The target surface covered by this binder combines a small, mostly nonpolar loop with a neighbouring helix that displays a methionine and several arginines. It belongs to a PTS EIIA type-4 domain-containing protein from a Gemmatimonadaceae bacterium, and an 80-residue minibinder lays its β-strands across it.

Target sequence: MSDMEGRPLALVIGHKDFASGIVSAVIAITGRADLFRTASNYGLDTRAAEALVRDAIADGVVIVFTDLPAGSTTMAARRAQRDHPEVTVVTGVSLPVLLDYAFATPGTEHAADAAVEKGRAAMMVARGTVRAD

Starting binder: MKQEEFMSYLLSVLLKELGELKGDDKEDDFLALKDSEGNEYYVAVADGGPIVSTDSEKGLEMLEKIRKIVEKEVEEWKKQ

Predicted structure:
């Protein structure tokens, strides 16, 4: 989701190349390069990672997607959120979550909840059929 | 018990069982801990169960100790 000037309203932050990798897939699928800002915790302590999140919020980001619910990226996002309680944090993000969120209308209430629900539902096990001999 | 109370209890168990750890941060669903060398460890309890991580290769042995305690305590908590 981006504002009228093309600034991303969402941040994806993850370990190493997670954020750039998953957002590259969003770009490939949607043709839109303006939907998600990316950040990595590579080489950063938690304070520096938190500063990246705070900078994104200052630039208009209203939602932060993290790669793991238990990790330094989520800690950074939750610490920044303490001073910005209007900002939403979504942990453990998947490509289906980002794709569903990408098509939400800006300002849609519960868009994050809907995207998470779709992402959870997208996870399934396809089993082969056991054939009796 | 409610999840906030459980997370506080879980922190107390980790600090008691693994004396080289200290608390770093906490939310109702999230813990951060560190050891004397500055390695950080993270614990979350989601609907599907516990998730633990560390960014430190040096912390992998400690992470396994944390994981075993957390898995046991979450299993017991969910039986209630």
């Amino acid at each position: 989701m981006s504002d009228m000037e093309g600034r991303p309203l969402a941040l994806v932050i993850g370990h190493k190349d997670f954020a750039s990798g998953i957002v590259s897939a969003v770009i490939a699928i949607t043709g839109r390069a303006d939907l998600f800002r990316t950040a990595s915790n590579y080489g950063l302590d938690t304070r520096a990672a938190e500063a990246l999140v705070r900078d994104a919020i200052a630039d208009g980001v209203v939602i932060v997607f993290t790669d793991l619910p238990a990790g330094s990226t989520t800690m950074a996002a939750r610490r920044a959120q303490r001073d910005h309680p209007e900002v939403t944090v979504v942990t453990g993000v998947s490509l289906p979550v980002l794709l569903d969120y990408a098509f939400a209308t800006p300002g849609t209430e519960h868009a994050a909840d809907a995207a998470v629900e779709k992402g959870r539902a997208a996870m399934m096990v396809a089993r082969g059929t056991v054939r009796a001999d | 018990m409610k999840q906030e109370e459980f997370m506080s209890y879980l922190l107390s168990v980790l600090l008691k069982e693994l004396g080289e750890l200290k608390g770093d941060d906490k939310e109702d669903d999230f813990l951060a801990l560190k050891d004397s060398e500055g390695n950080e460890y993270y614990v979350a309890v989601a609907d599907g169960g516990p998730i633990v991580s560390t960014d430190s290769e040096k912390g992998l042995e400690m992470l396994e100790k944390i994981r075993k305690i957390v898995e046991k305590e979450v299993e017991e908590w969910k039986k209630q």

Every structure and outcome here is a model's prediction, untested by experiment. Each trial makes swaps in the binder and is compared with the parent sequence, the best design up to that point.

Does K26→Y/E40→S/Y42→Q make the binder less effective? K26, on strand 1, hydrogen-bonds through its backbone to target R82. On strand 3, E40 grazes target T46 and M75, while Y42 lies against A70, G71, S72 and M75.

Result: Yes, far less effective, by prediction. No reliable pose emerges. Losing the broad aromatic ring is a plausible cause, though the swaps cannot be separated.

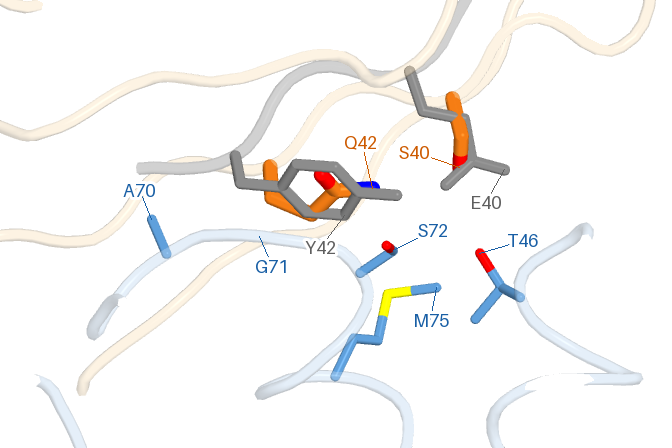
Y42→Q and E40→S near target T46, A70 and M75, with old side chains gray, new ones orange and target residues blue. Here and below, any dashes link polar atoms that lie close in one sampled model; a bond that most other predictions lack is treated as absent in the text.

How does F30→L/S53→P compare with the parent sequence? F30, on strand 2, covers target P69, A70, T74 and M75; S53, on strand 4, hydrogen-bonds to the target's A70 backbone.

Result: It is predicted to underperform badly. L30 keeps only target A70 and M75. P53 rests against target L68 and A70, but proline cannot donate a hydrogen bond and may distort the strand.

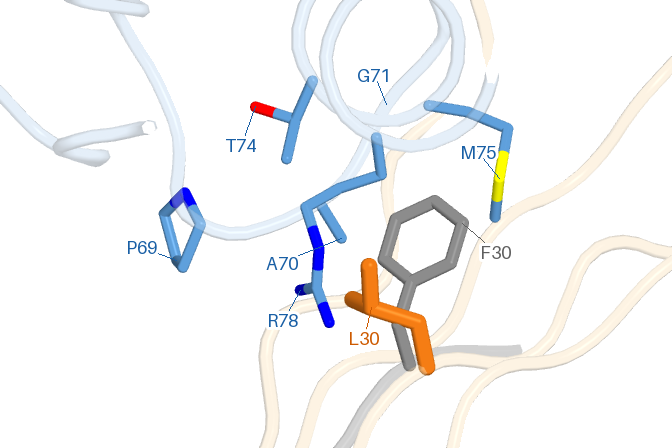
F30→L beside target P69, A70, T74 and M75.

What does D25→E/A32→V/V43→L do to binding? D25, on strand 1, forms salt bridges with target R79 and R82. A32, on strand 2, touches target M75, and V43, on strand 3, skims target A70.

Result: Predicted binding weakens. The new residues keep similar partners, but the binder loses its K26 bond to target R82 and its E27 hold on target R78. Longer side chains may displace strand 1.

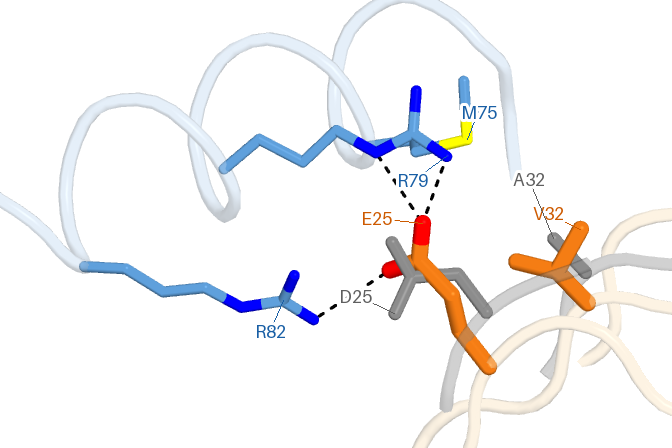
D25→E and A32→V near target M75, R79 and R82.

How would you rate D24→E/F30→Y/A44→L? D24, on strand 1, pairs with target R79. F30 spans the target's loop and helix, and A44, on strand 3, sits against target P69 and A70.

Result: Harmful, the model suggests. E24 loses the salt bridge, Y30 keeps only target M75, and L44 only P69. Extra bulk may prop the sheet away from the loop.

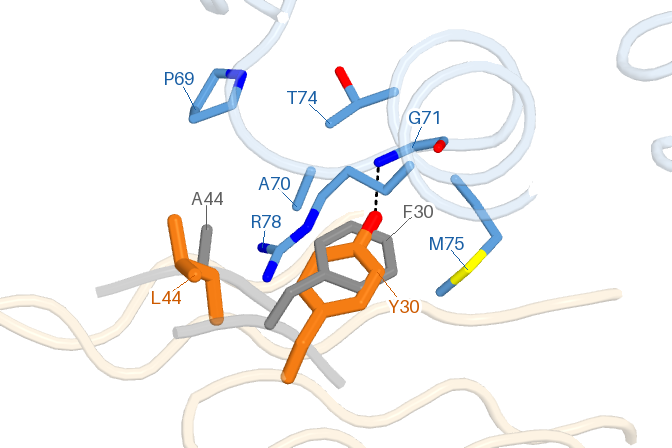
F30→Y and A44→L near target P69, A70 and M75.

Is the binder less effective with D29→N/Y42→Q/A44→R? D29, in a loop, pairs with target R78, while Y42 and A44 cover the target loop around A70.

Result: Yes, predicted to be far less so, with no dependable pose. Removing an acid and adding an arginine probably suits this positive surface poorly, and the ring at 42 is gone again.

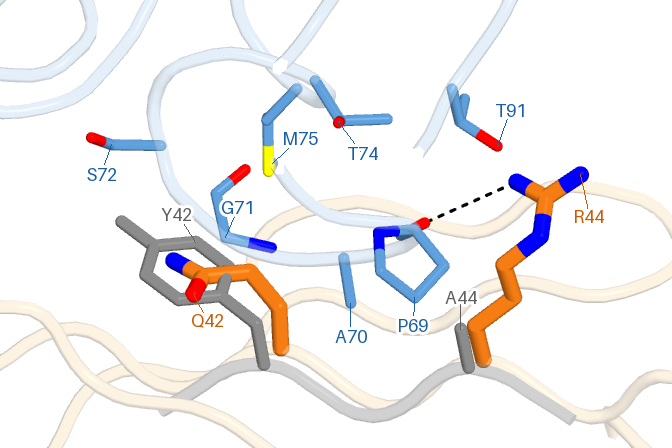
Y42→Q and A44→R near target P69, A70 and M75.

Where does D24→F/Y42→E stand against the parent sequence? D24 offers a charge to target R79, and Y42 a flat face to target A70 through S72 and M75.

Result: Far below it in the prediction, and the binder cannot be placed with confidence. Glutamate is probably a poor cover for a largely nonpolar patch, and phenylalanine cannot form a salt bridge.

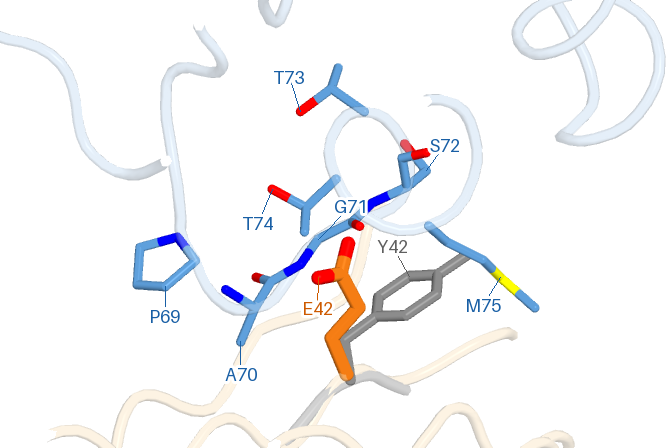
Y42→E near target A70, G71, S72 and M75, with the variant laid onto the earlier design's pose.

What follows from D24→N/D25→K? Both aspartates pair with target R79, and D25 also with R82.

Result: Much weaker binding is expected, and no clear pose appears. Neutralizing one acid and reversing the other likely turns attraction to the arginines into repulsion.

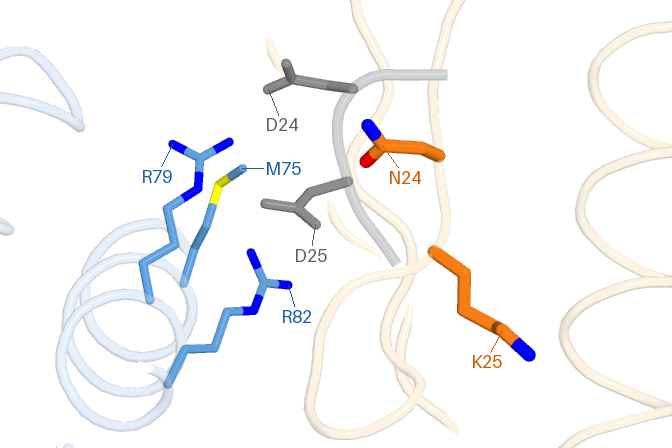
D24→N and D25→K near target R79 and R82, with the variant laid onto the earlier design's pose.

What rating does F30→L/I51→M deserve? F30 touches target P69, A70, T74 and M75; I51, on strand 4, touches target P69 and A70.

Result: Beneficial, by prediction, and this becomes the parent sequence. L30 settles on target T74 and M75, while M51 keeps the loop contacts and adds target L68. The pair may divide the surface better between them. Since F30→L also appeared in the second trial, its companion swap seems to matter.

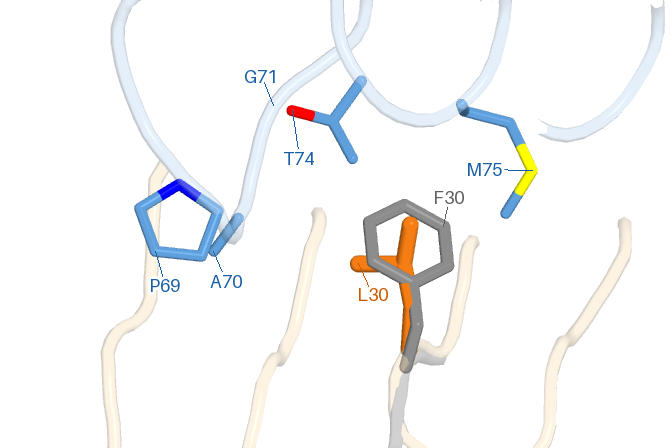
F30→L beside target P69, A70, T74 and M75.

Does D25→N/M51→L reduce the binder's effectiveness? D25 now leans on target M75 as well as pairing with R79 and R82; M51 spans target L68 to A70.

Result: Yes, sharply, in the model. N25 makes no lasting contact, and L51 retains only target P69. The binder's D24 and E27 lose salt bridges too, suggesting that the missing charge loosens strand 1.

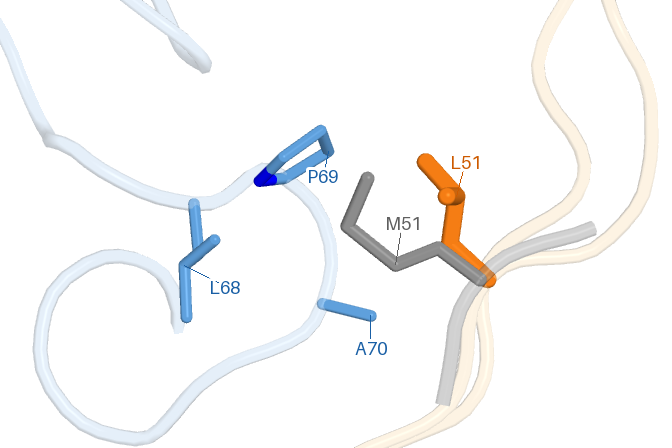
M51→L beside target L68, P69 and A70.

How does E27→Y/L30→K/M51→L measure up? E27, on strand 1, pairs with target R78 and R82. L30 rests on target T74 and M75, and M51 on the target loop.

Result: It is predicted to fall far short. Y27 hydrogen-bonds to target R82, K30 to the target's P69 backbone, and L51 touches only P69. These bonds probably cannot repay the lost salt bridges and a positive charge near the arginines.

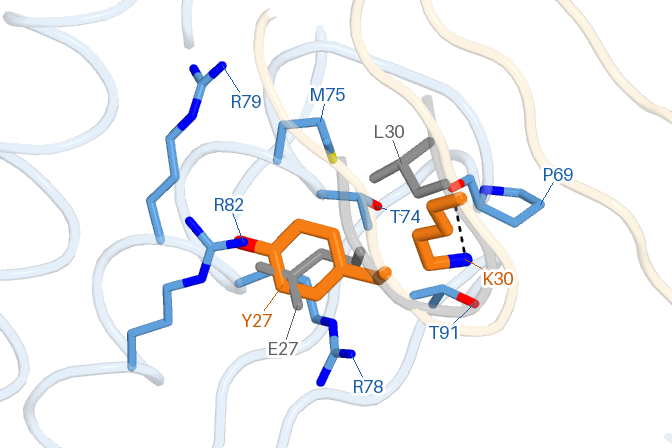
L30→K and E27→Y near target P69, M75, R78 and R82.

What happens to binding with D25→E/L30→F? D25 engages target M75, R79 and R82; L30 engages target T74 and M75.

Result: Computed binding becomes much weaker. E25 keeps its partners and F30 adds target A70, although the binder's K26 loses its bond to target R82. The contacts do little to explain so large a drop.

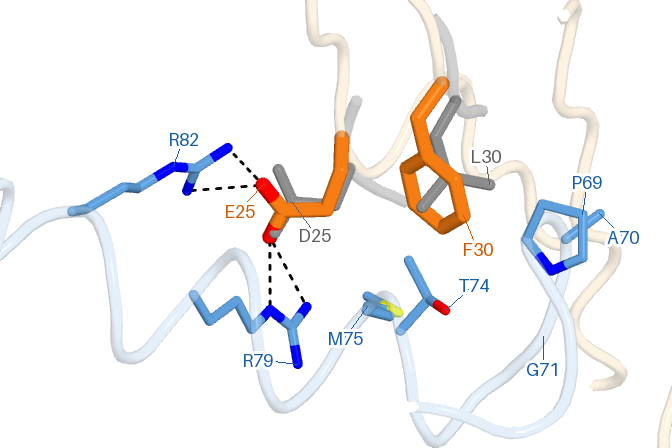
L30→F and D25→E near target A70, M75, R79 and R82.

How should we rate E40→R/D55→N? E40 just reaches target T46, and D55, in a loop, hydrogen-bonds to target H15 and S72.

Result: Harmful, according to the prediction. R40 still only grazes the target, and N55 loses both bonds. Aspartate is probably the better acceptor here, and both swaps make the binder less negative.

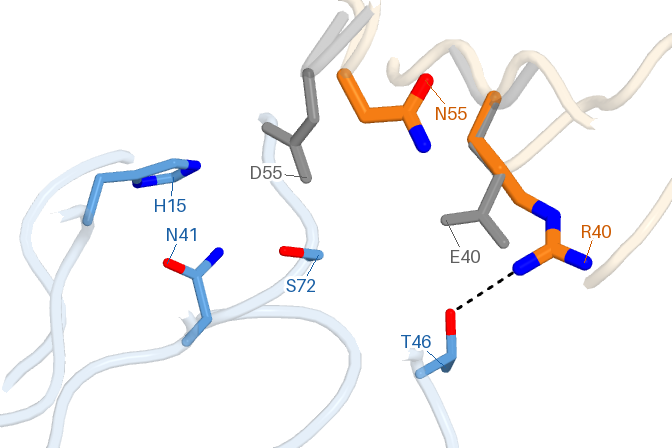
D55→N and E40→R near target H15, T46 and S72.

Does A32→I/M51→W/S53→Y leave the binder less effective? A32 now only skims target M75, M51 covers target L68 to A70, and S53 bonds to the target's A70 backbone.

Result: Yes, a large loss is predicted. I32 presses on target M75 and Y53 covers the loop, but the backbone bond disappears and W51 keeps only target P69. The added bulk may shift the sheet, since E27 also leaves target R78.

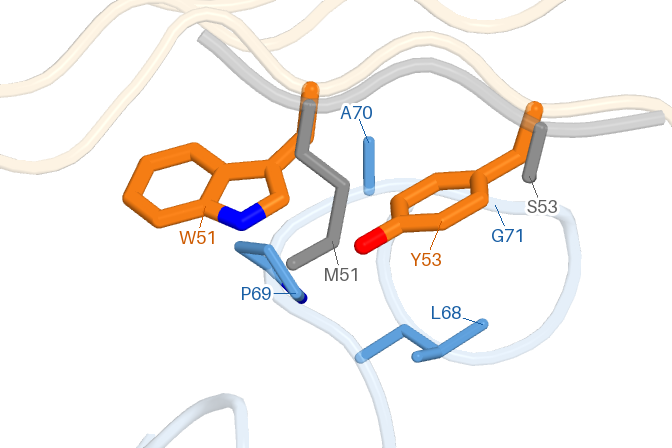
S53→Y and M51→W beside target L68, P69 and A70.

How does D25→H/E27→K/D29→S fare against the parent sequence? Together these acids pair with target R78, R79 and R82.

Result: Far worse in the model, which finds no trustworthy pose. Stripping these acids and adding a lysine probably destroys the charge match with the helix.

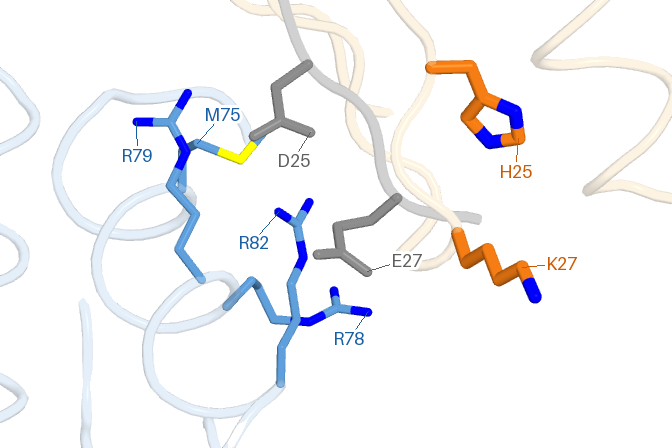
D25→H and E27→K near target R78, R79 and R82, with the variant laid onto the earlier design's pose.

What consequence does D25→Y/D29→Q/L31→M have? D25 pairs with target R79 and R82, and D29 with R78; L31, on strand 2, has no regular target partner.

Result: Predicted binding becomes much weaker. Y25 lies against target M75, R79 and R82, Q29 loses touch, and M31 brushes target M75. Packing against arginines apparently cannot replace pairing with their charges.

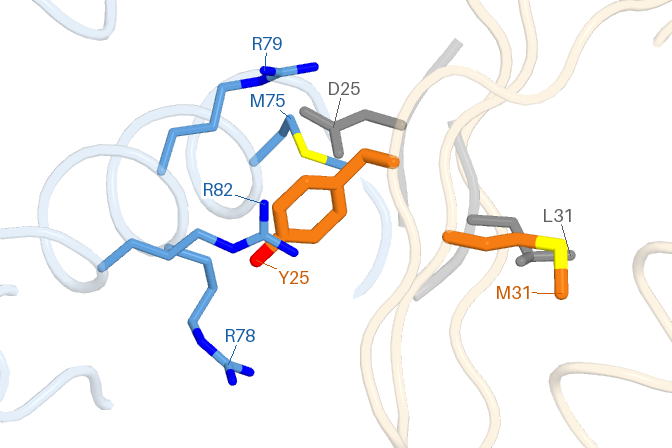
D25→Y and L31→M near target M75, R79 and R82.

What is your verdict on E27→H/Y42→I? E27 pairs with target R78 and R82, while Y42 covers target A70 through S72 and M75.

Result: Very harmful, by prediction. H27 touches both arginines without salt bridges, and I42 loses target S72. Both the missing charge and the missing flat ring may contribute.

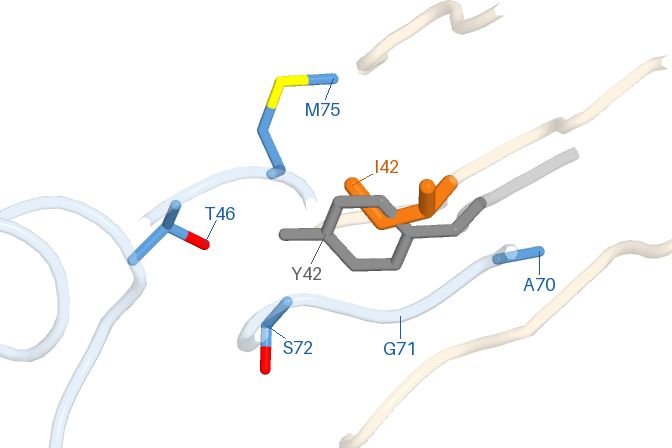
Y42→I near target A70, G71, S72 and M75.

Is the binder less effective with Y42→L/V52→I? Y42 lies across the target's loop and M75; V52, on strand 4, skims target A70.

Result: Yes, predicted to be far less effective, with no settled pose. Both replacements are hydrophobic, so shape may matter as much as greasiness here.

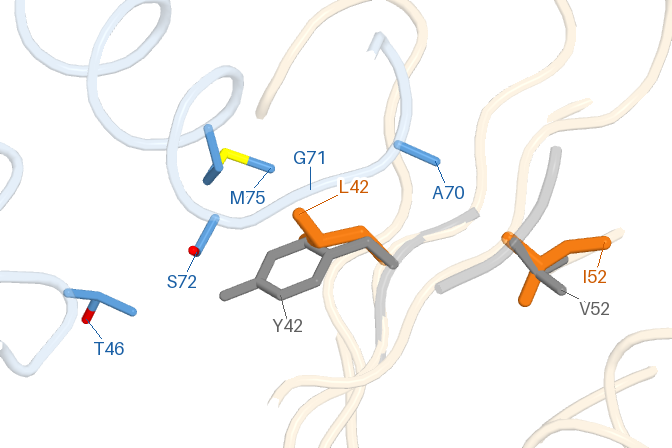
Y42→L and V52→I near target A70, S72 and M75, with the variant laid onto the earlier design's pose.

How does D24→K/L30→V compare with the parent sequence? D24 pairs with target R79, and L30 touches target T74 and M75.

Result: It is expected to underperform. K24 finds no steady partner, and V30 keeps only target M75. The reversed charge and shorter reach could each cost something.

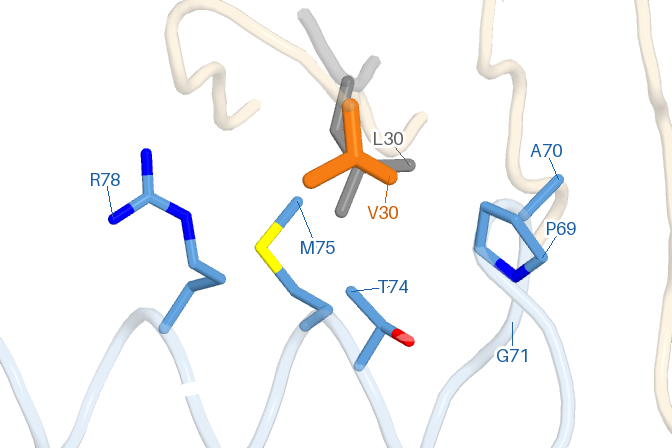
L30→V near target T74, M75 and R78.

What does Y42→F/G49→E/V52→T do to binding? Y42 covers target A70, G71, S72 and M75. On strand 4, G49 has no steady target contact and V52 grazes target A70.

Result: Predicted binding strengthens, and all these swaps carry forward. F42 keeps the same partners without the hydroxyl, E49 stays off the target, and T52 still grazes it. The binder's A32 closes on target M75, and E40 hydrogen-bonds to the side chain and backbone of target T46. The ring may seat more snugly, or the added acid may help at a distance, but no swap is isolated.

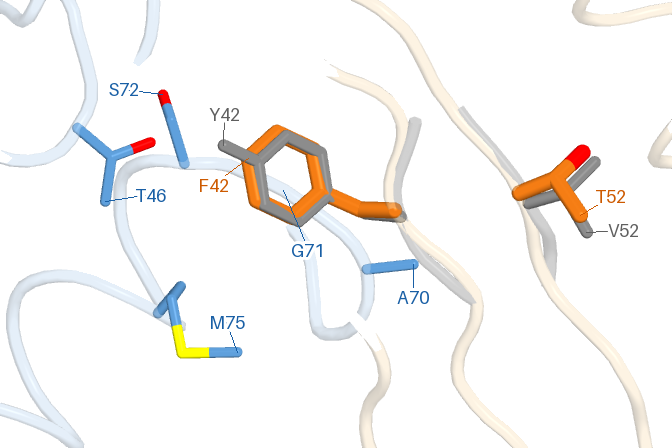
Y42→F and V52→T near target T46, A70, S72 and M75.

That design is the best overall, carrying F30→L/Y42→F/G49→E/I51→M/V52→T. It is predicted to bind far better than the start, with a confidently modelled interface.

Final binder: MKQEEFMSYLLSVLLKELGELKGDDKEDDLLALKDSEGNEYFVAVADGEPMTSTDSEKGLEMLEKIRKIVEKEVEEWKKQ

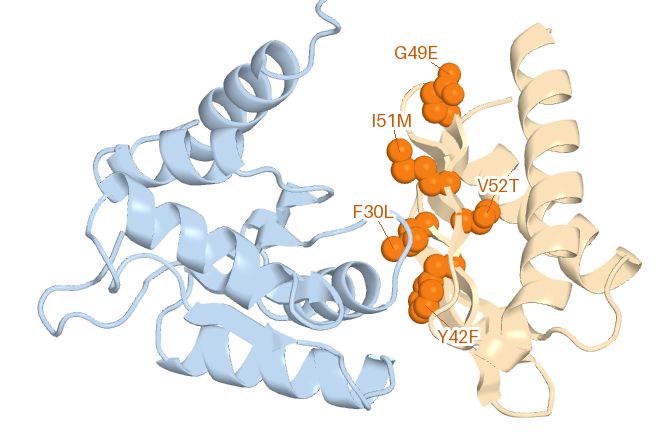
The whole final complex, with the target pale blue, the binder pale orange and side chains that differ from the start as orange spheres.

What, then, does this target want? Because the swaps came in groups, the lessons are inferences. The predictions favor acids at binder positions 25, 27 and 29, facing target R78, R79 and R82, with the short aspartate at 25. They favor an aromatic ring at 42, over target A70 through S72 and M75, and leucine at 30 together with methionine at 51, although in the final model M51 touches only target P69. Small alanines at 32 and 44 appear to let the sheet lie close. Around this core, S53 bonds to the target's A70 backbone, D55 to target H15, N41 and S72, and E40 to target T46, a bond that also appears in poorer designs and so is not enough alone.

The predictions disfavor neutral or positive residues in place of the arginine-facing acids, non-aromatic residues at 42, proline at 53, and bulky replacements at 44, 51 or 53. Extra contacts seem to be worth little when they come at the cost of the salt bridges or the close fit over the target's loop.